Student: The target is a thioredoxin-like fold domain-containing protein from Gammaproteobacteria.

Target sequence: MRITLVKKVLADGQDCRKCRDVMERLERGDHLGRIDRILVADERNPGSAGWMVAQHYGVESAPFFVVHHDDGSEQVYTVFLAFVRDVLEPLGRPSP

Starting minibinder: NNLTEDEKEVARIIFLSYVAEARKEGFSEELLDRSIRRARKIPPEHITEVVKKKLEAVFAREMQ

Predicted complex (target, then binder):
Amino acid sequence: MRITLVKKVLADGQDCRKCRDVMERLERGDHLGRIDRILVADERNPGSAGWMVAQHYGVESAPFFVVHHDDGSEQVYTVFLAFVRDVLEPLGRPSP
Amino acid sequence: NNLTEDEKEVARIIFLSYVAEARKEGFSEELLDRSIRRARKIPPEHITEVVKKKLEAVFAREMQ
């Protein structure tokens, strides 16, 4: 399974507020290591990698997640809580 | 040619997206299996050329 996060960087160079909140929640839950790649959707650069991915999926805003499964299926999550529920919770935390 | 690591990753994502879409469209199991194996074994720096060829082939042959 491969998880890609697309986050938005605003024209002033700062991460968008939702993106900062998502990153903080991922860190607090010890899930940052589950993210295989972070791509930036730069508001001043429509050619940035994050916007290319967003355009491909028809997603207008960030943050969002793309999950590719080993069987070749994929899922796109534009709602963080859905990503947590459907992807992170099933992965769980390592059991002692 | 001189693609960034991010551009290579975008190419990989788009390629895997086309594999997922082809699965939904009912393309042959053989085509899907080859595409998945190819994507897993291709060095990241070469993914872009493979994706371009796949996109062109899918666009030209399998779109209605």
């Amino acid at each position: 399974m491969r998880i890609t996060l697309v986050k938005k960087v605003l024209a002033d160079g700062q991460d968008c507020r939702k993106c900062r909140d998502v990153m903080e929640r991922l860190e607090r839950g010890d899930h940052l290591g589950r993210i295989d790649r972070i791509l930036v959707a730069d508001e001043r650069n429509p050619g940035s990698a994050g916007w290319m991915v967003a355009q491909h999926y028809g997603v207008e805003s960030a943050p969002f997640f793309v999950v590719h499964h080993d069987d070749g299926s994929e899922q796109v999550y534009t709602v963080f809580l859905a990503f947590v529920r459907d992807v992170l919770e099933p992965l769980g935390r390592p059991s002692p | 040619n001189n693609l960034t690591e991010d551009e290579k990753e975008v190419a990989r994502i788009i390629f895997l997206s086309y594999v997922a879409e082809a699965r939904k469209e009912g393309f042959s199991e053989e085509l899907l299996d080859r595409s998945i194996r190819r994507a897993r074994k291709i060095p990241p720096e070469h993914i872009t050329e493979v994706v371009k060829k796949k996109l062109e082939a899918v666009f030209a042959r399998e779109m209605q």

Tutor: All structures and effects here are computed predictions, with no binding measurements behind them.

Student: What do the binder edits I14F and E45P do?

Tutor: I14 is in helix 1 and E45 in helix 3, with unknown contacts because the starting design has no reliable placement on the target. The mutant is a poorer predicted binder. Its placement is also uncertain, so contacts cannot explain why. The start remains our template, the best design so far and the basis for the next mutant.

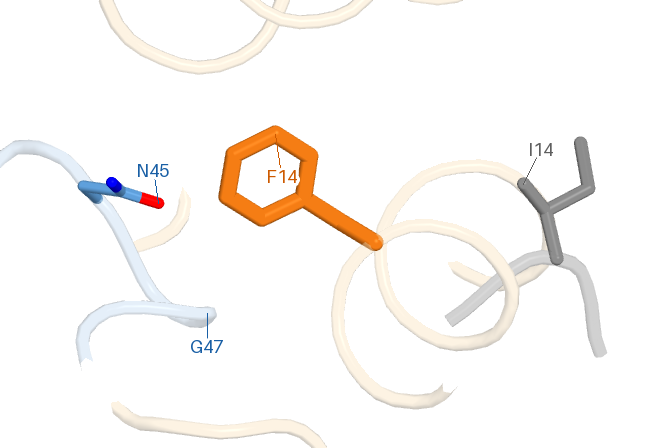
I14F is shown near target N45 and G47 (blue), with the old side chain gray, the new one orange and the old binder overlaid on the new pose. Throughout, dashed lines are the polar contacts of just the one model drawn; the text counts only contacts that most of the models share.

Student: What about E29Q with K41E?

Tutor: Both sit in helix 2, again without known contacts. Predicted affinity is higher, and both edits enter the template. The binder now has a defined pose, with Q29 hydrogen bonding to the backbone of target D71, while E41 makes no lasting contact. That bond may help, but neither edit is tested alone.

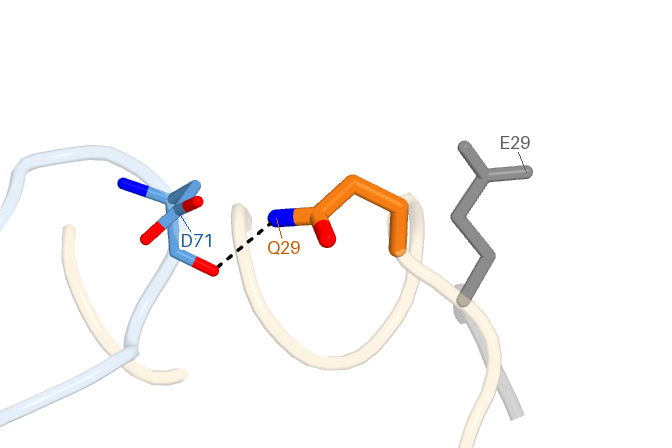
E29Q is shown with target D71, the old binder overlaid on the new pose.

Student: And I14F with E45P on this template?

Tutor: Here I14 rests against target H56, and E45 has no stable partner. The pair is predicted to destabilize the complex greatly, leaving no reliable pose. Phenylalanine may crowd H56, or proline may distort helix 3; their effects cannot be separated.

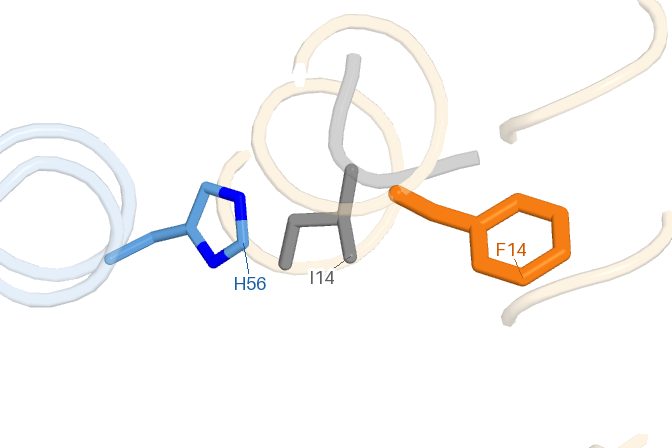
I14F appears beside target H56, with the mutant overlaid on the earlier pose.

Student: How do E5W and E9D fare in helix 1?

Tutor: E5 has a backbone hydrogen bond with target R37, while E9 lies against R37 and forms a salt bridge with target R2. This mutant is a much poorer predicted binder and cannot be placed with confidence. The shorter aspartate might not reach R2, though the bulky tryptophan could also be responsible.

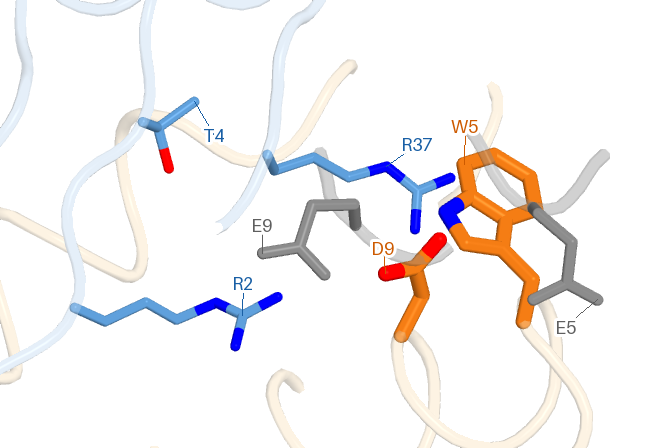
E9D and E5W are overlaid on the earlier pose with target R2, T4 and R37.

Student: What happens with P43L?

Tutor: P43, in the loop between helices 2 and 3, has no consistent target contact. The edit is expected to enhance affinity greatly and joins the template. L43 now packs against target M52, and binder I42 meets M52 and Q55. Binder R12 also gains contact with target R2, while binder R23 loses its salt bridge to target D71 and its packing against D71 and G72. Leucine plausibly offers methionine a nonpolar partner, and removing proline may let the loop settle differently.

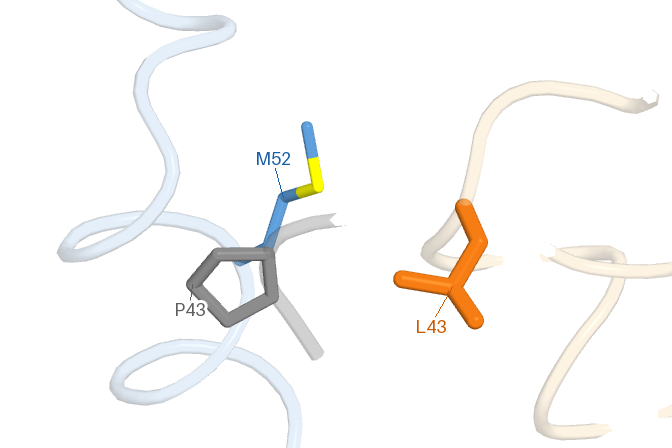
P43L is shown with target M52, the old binder overlaid on the new pose.

Student: What does Y18E do?

Tutor: Y18, in helix 1, leans on target H56. Predicted affinity is essentially unchanged, so the template keeps tyrosine. Glutamate also touches H56, suggesting that this contact needs no aromatic ring.

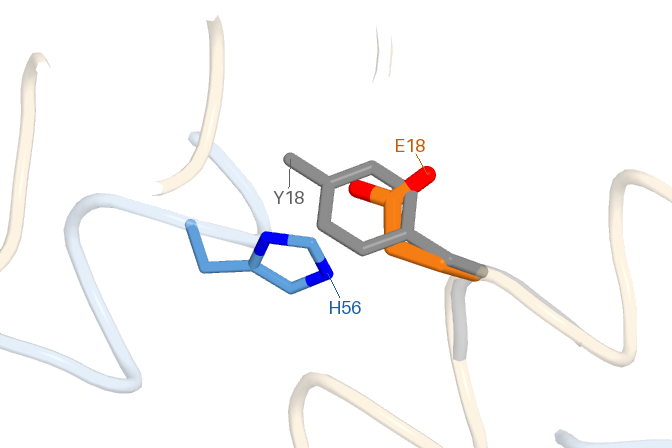
Y18E is shown beside target H56.

Student: And I13N?

Tutor: I13 extends from helix 1 to target T4, V53, Y57 and H68. Predicted affinity is far lower, and the pose becomes uncertain. Isoleucine probably fills a largely nonpolar patch, where burying asparagine's amide would sacrifice hydrogen bonds to water without good replacements.

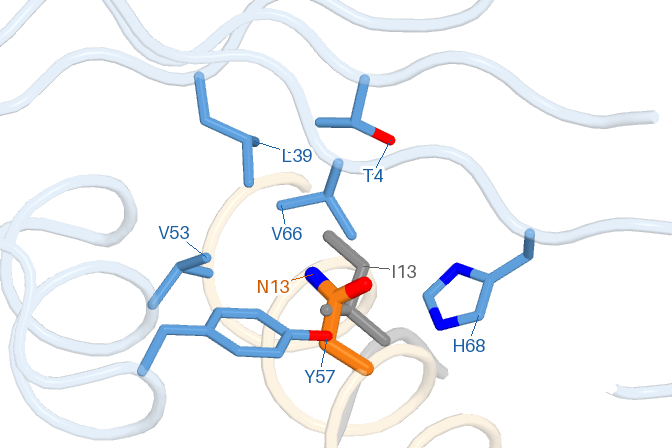
I13N is overlaid on the earlier pose among target T4, L39, V53, Y57, V66 and H68.

Student: What about E5G together with L43V?

Tutor: E5 has its backbone hydrogen bond with target R37, and L43 touches target M52. The mutant is a comparable predicted binder, and the template stays. Both contacts survive, and binder E41 gains a backbone hydrogen bond with target Q55. A smaller nonpolar residue seems adequate at 43, although the edits could offset each other.

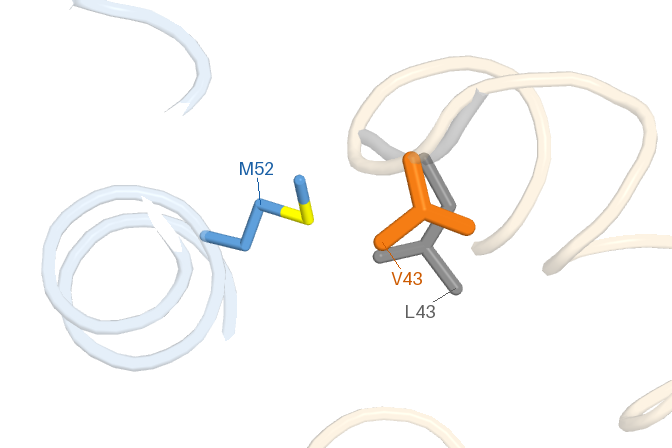
L43V is shown next to target M52.

Student: And E5D alone?

Tutor: This shortens the residue bonded to target R37. It is expected to leave affinity about the same and is not adopted. The backbone hydrogen bond persists with aspartate as with glycine, so it apparently needs no particular side chain.

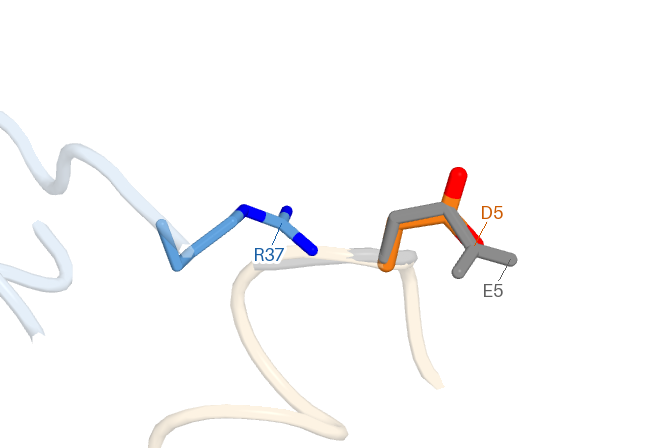
E5D is shown with target R37.

Student: How does Y18M compare?

Tutor: It replaces the ring lying against target H56. Predicted affinity is similar, so tyrosine stays. Methionine maintains the contact, as glutamate does, which suggests that this position accepts quite different chemistries.

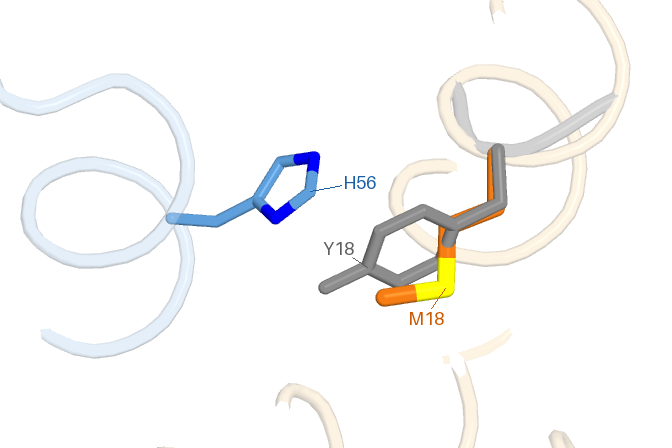
Y18M appears alongside target H56.

Student: What comes of R12D with L16T?

Tutor: In helix 1, R12 lies against target R2 despite their shared positive charge, and L16 touches target H68. The complex is predicted to be about as stable as before, and neither edit is kept. T16 still meets H68, but D12 only grazes target R2 and R37. Binder E9 loses its salt bridge to R2, and binder D6 loses both its bridge to R37 and its contact with target L39. Those losses may cancel any relief from charge repulsion.

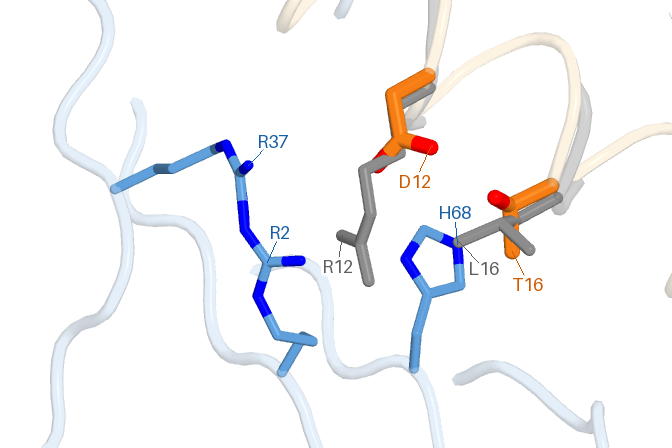
R12D and L16T are shown with target R2, R37 and H68.

Student: What about S17L?

Tutor: S17, in helix 1, hydrogen bonds to target H56 and E74 and sits against H56 and Y57. The edit is expected to reduce affinity sharply. Leucine still touches both rings, and binder R38 gains a hydrogen bond to the H56 backbone, but serine's bonds are gone. A small hydroxyl probably suits this polar spot better than added hydrocarbon.

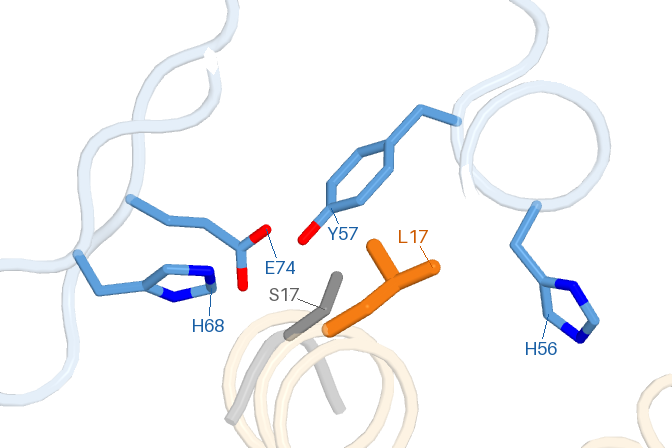
S17L is shown among target H56, Y57, H68 and E74.

Student: And V10I combined with I13Y?

Tutor: V10, also in helix 1, contacts target A49 and M52, while I13 nestles among target T4, V53, Y57 and H68. The result is a far poorer predicted binder with no dependable pose. Both side chains grow, so they may overfill a close fit, but neither can be singled out.

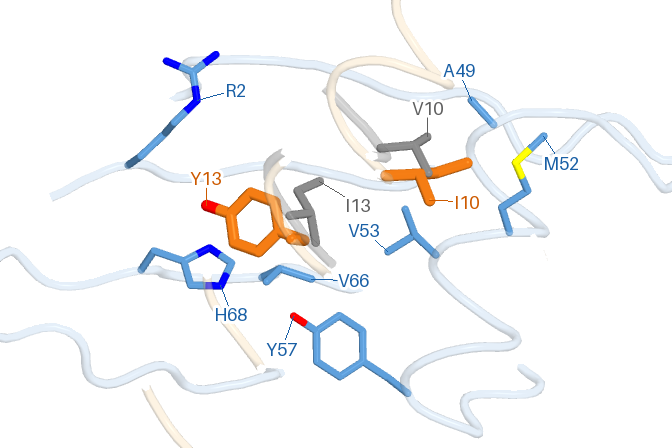
I13Y and V10I are overlaid on the earlier pose with target R2, A49, M52, V53, Y57, V66 and H68.

Student: What does A20S change?

Tutor: A20, further along helix 1, touches target E74. Predicted affinity holds about level, and the template retains alanine. Serine makes the same contact, and its hydroxyl seems to add little.

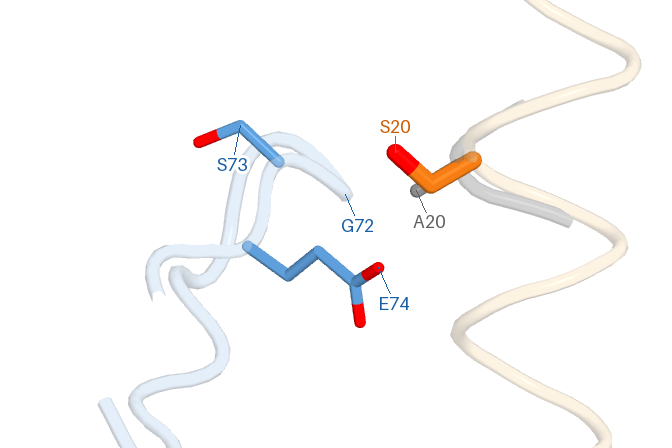
A20S is shown near target G72, S73 and E74.

Student: How about D6H with Y18I?

Tutor: D6, early in helix 1, forms a salt bridge with target R37 and touches L39; Y18 meets target H56. Together the edits are predicted to destabilize the complex. H6 only brushes target L39 and A49, and I18 scarcely reaches H56. Given the tolerance at 18 elsewhere, the lost bridge is a plausible cause, but isoleucine's looser contact may contribute.

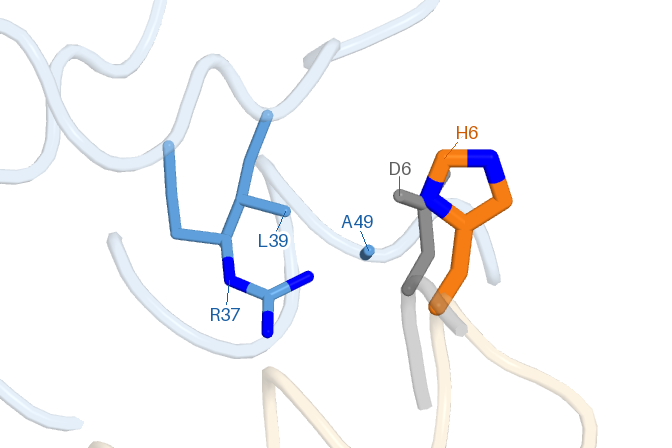
D6H is shown with target R37, L39 and A49.

Student: And E9L?

Tutor: E9 forms a salt bridge with target R2, hydrogen bonds to T4 and lies against R37 and L39. Predicted affinity is lower. Leucine preserves the packing but neither polar bond. Binder D6 also loses its bridge to target R37, and binder R12 loses contact with R2. Glutamate likely organizes this polar cluster, and a need for both charge and reach would also fit the mutant containing E9D.

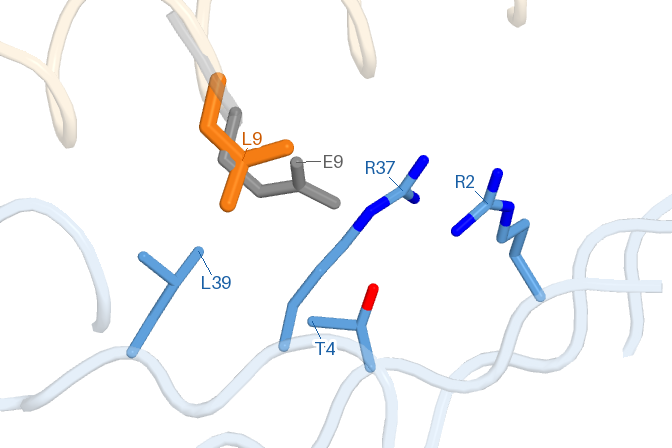
E9L is shown among target R2, T4, R37 and L39.

Student: Which design is best overall?

Tutor: The template carrying E29Q, K41E and P43L, a far better predicted binder than the start.

Its sequence: NNLTEDEKEVARIIFLSYVAEARKEGFSQELLDRSIRRAREILPEHITEVVKKKLEAVFAREMQ

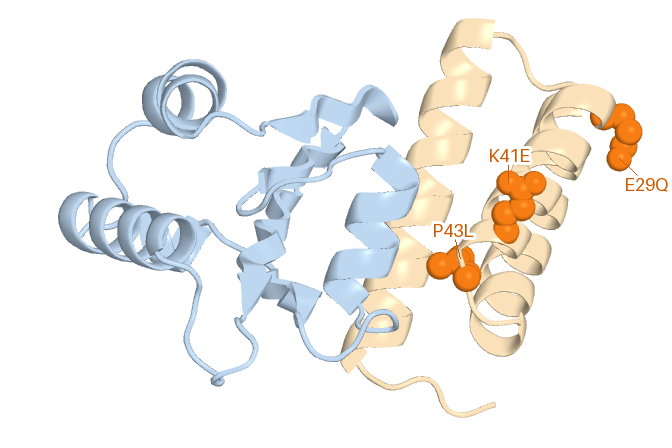
The final complex is shown with the target pale blue, the binder pale orange and side chains that differ from the start as orange spheres.

Student: What does this target want from a binder?

Tutor: The predictions favor a helix 1 with closely fitting nonpolar residues: V10 against target A49 and M52, I13 in the patch around target V53 and Y57, and I14 against target H56. Around these they favor acidic D6 and E9 facing target R37 and R2, and a small hydrogen-bonding S17 facing target H56 and E74. In the loop, a nonpolar residue at 43, leucine or perhaps valine, joins binder I42, P44 and I47 around target M52.

Binder positions 5, 18 and 20 tolerate some variation, as do 12 and 16 when edited together. The predictions argue against asparagine at 13, leucine at 9 or 17, and enlarging 10 and 13 together. Shortening E9, removing the charge at 6 and enlarging 14 also look risky, though that evidence comes only from paired edits.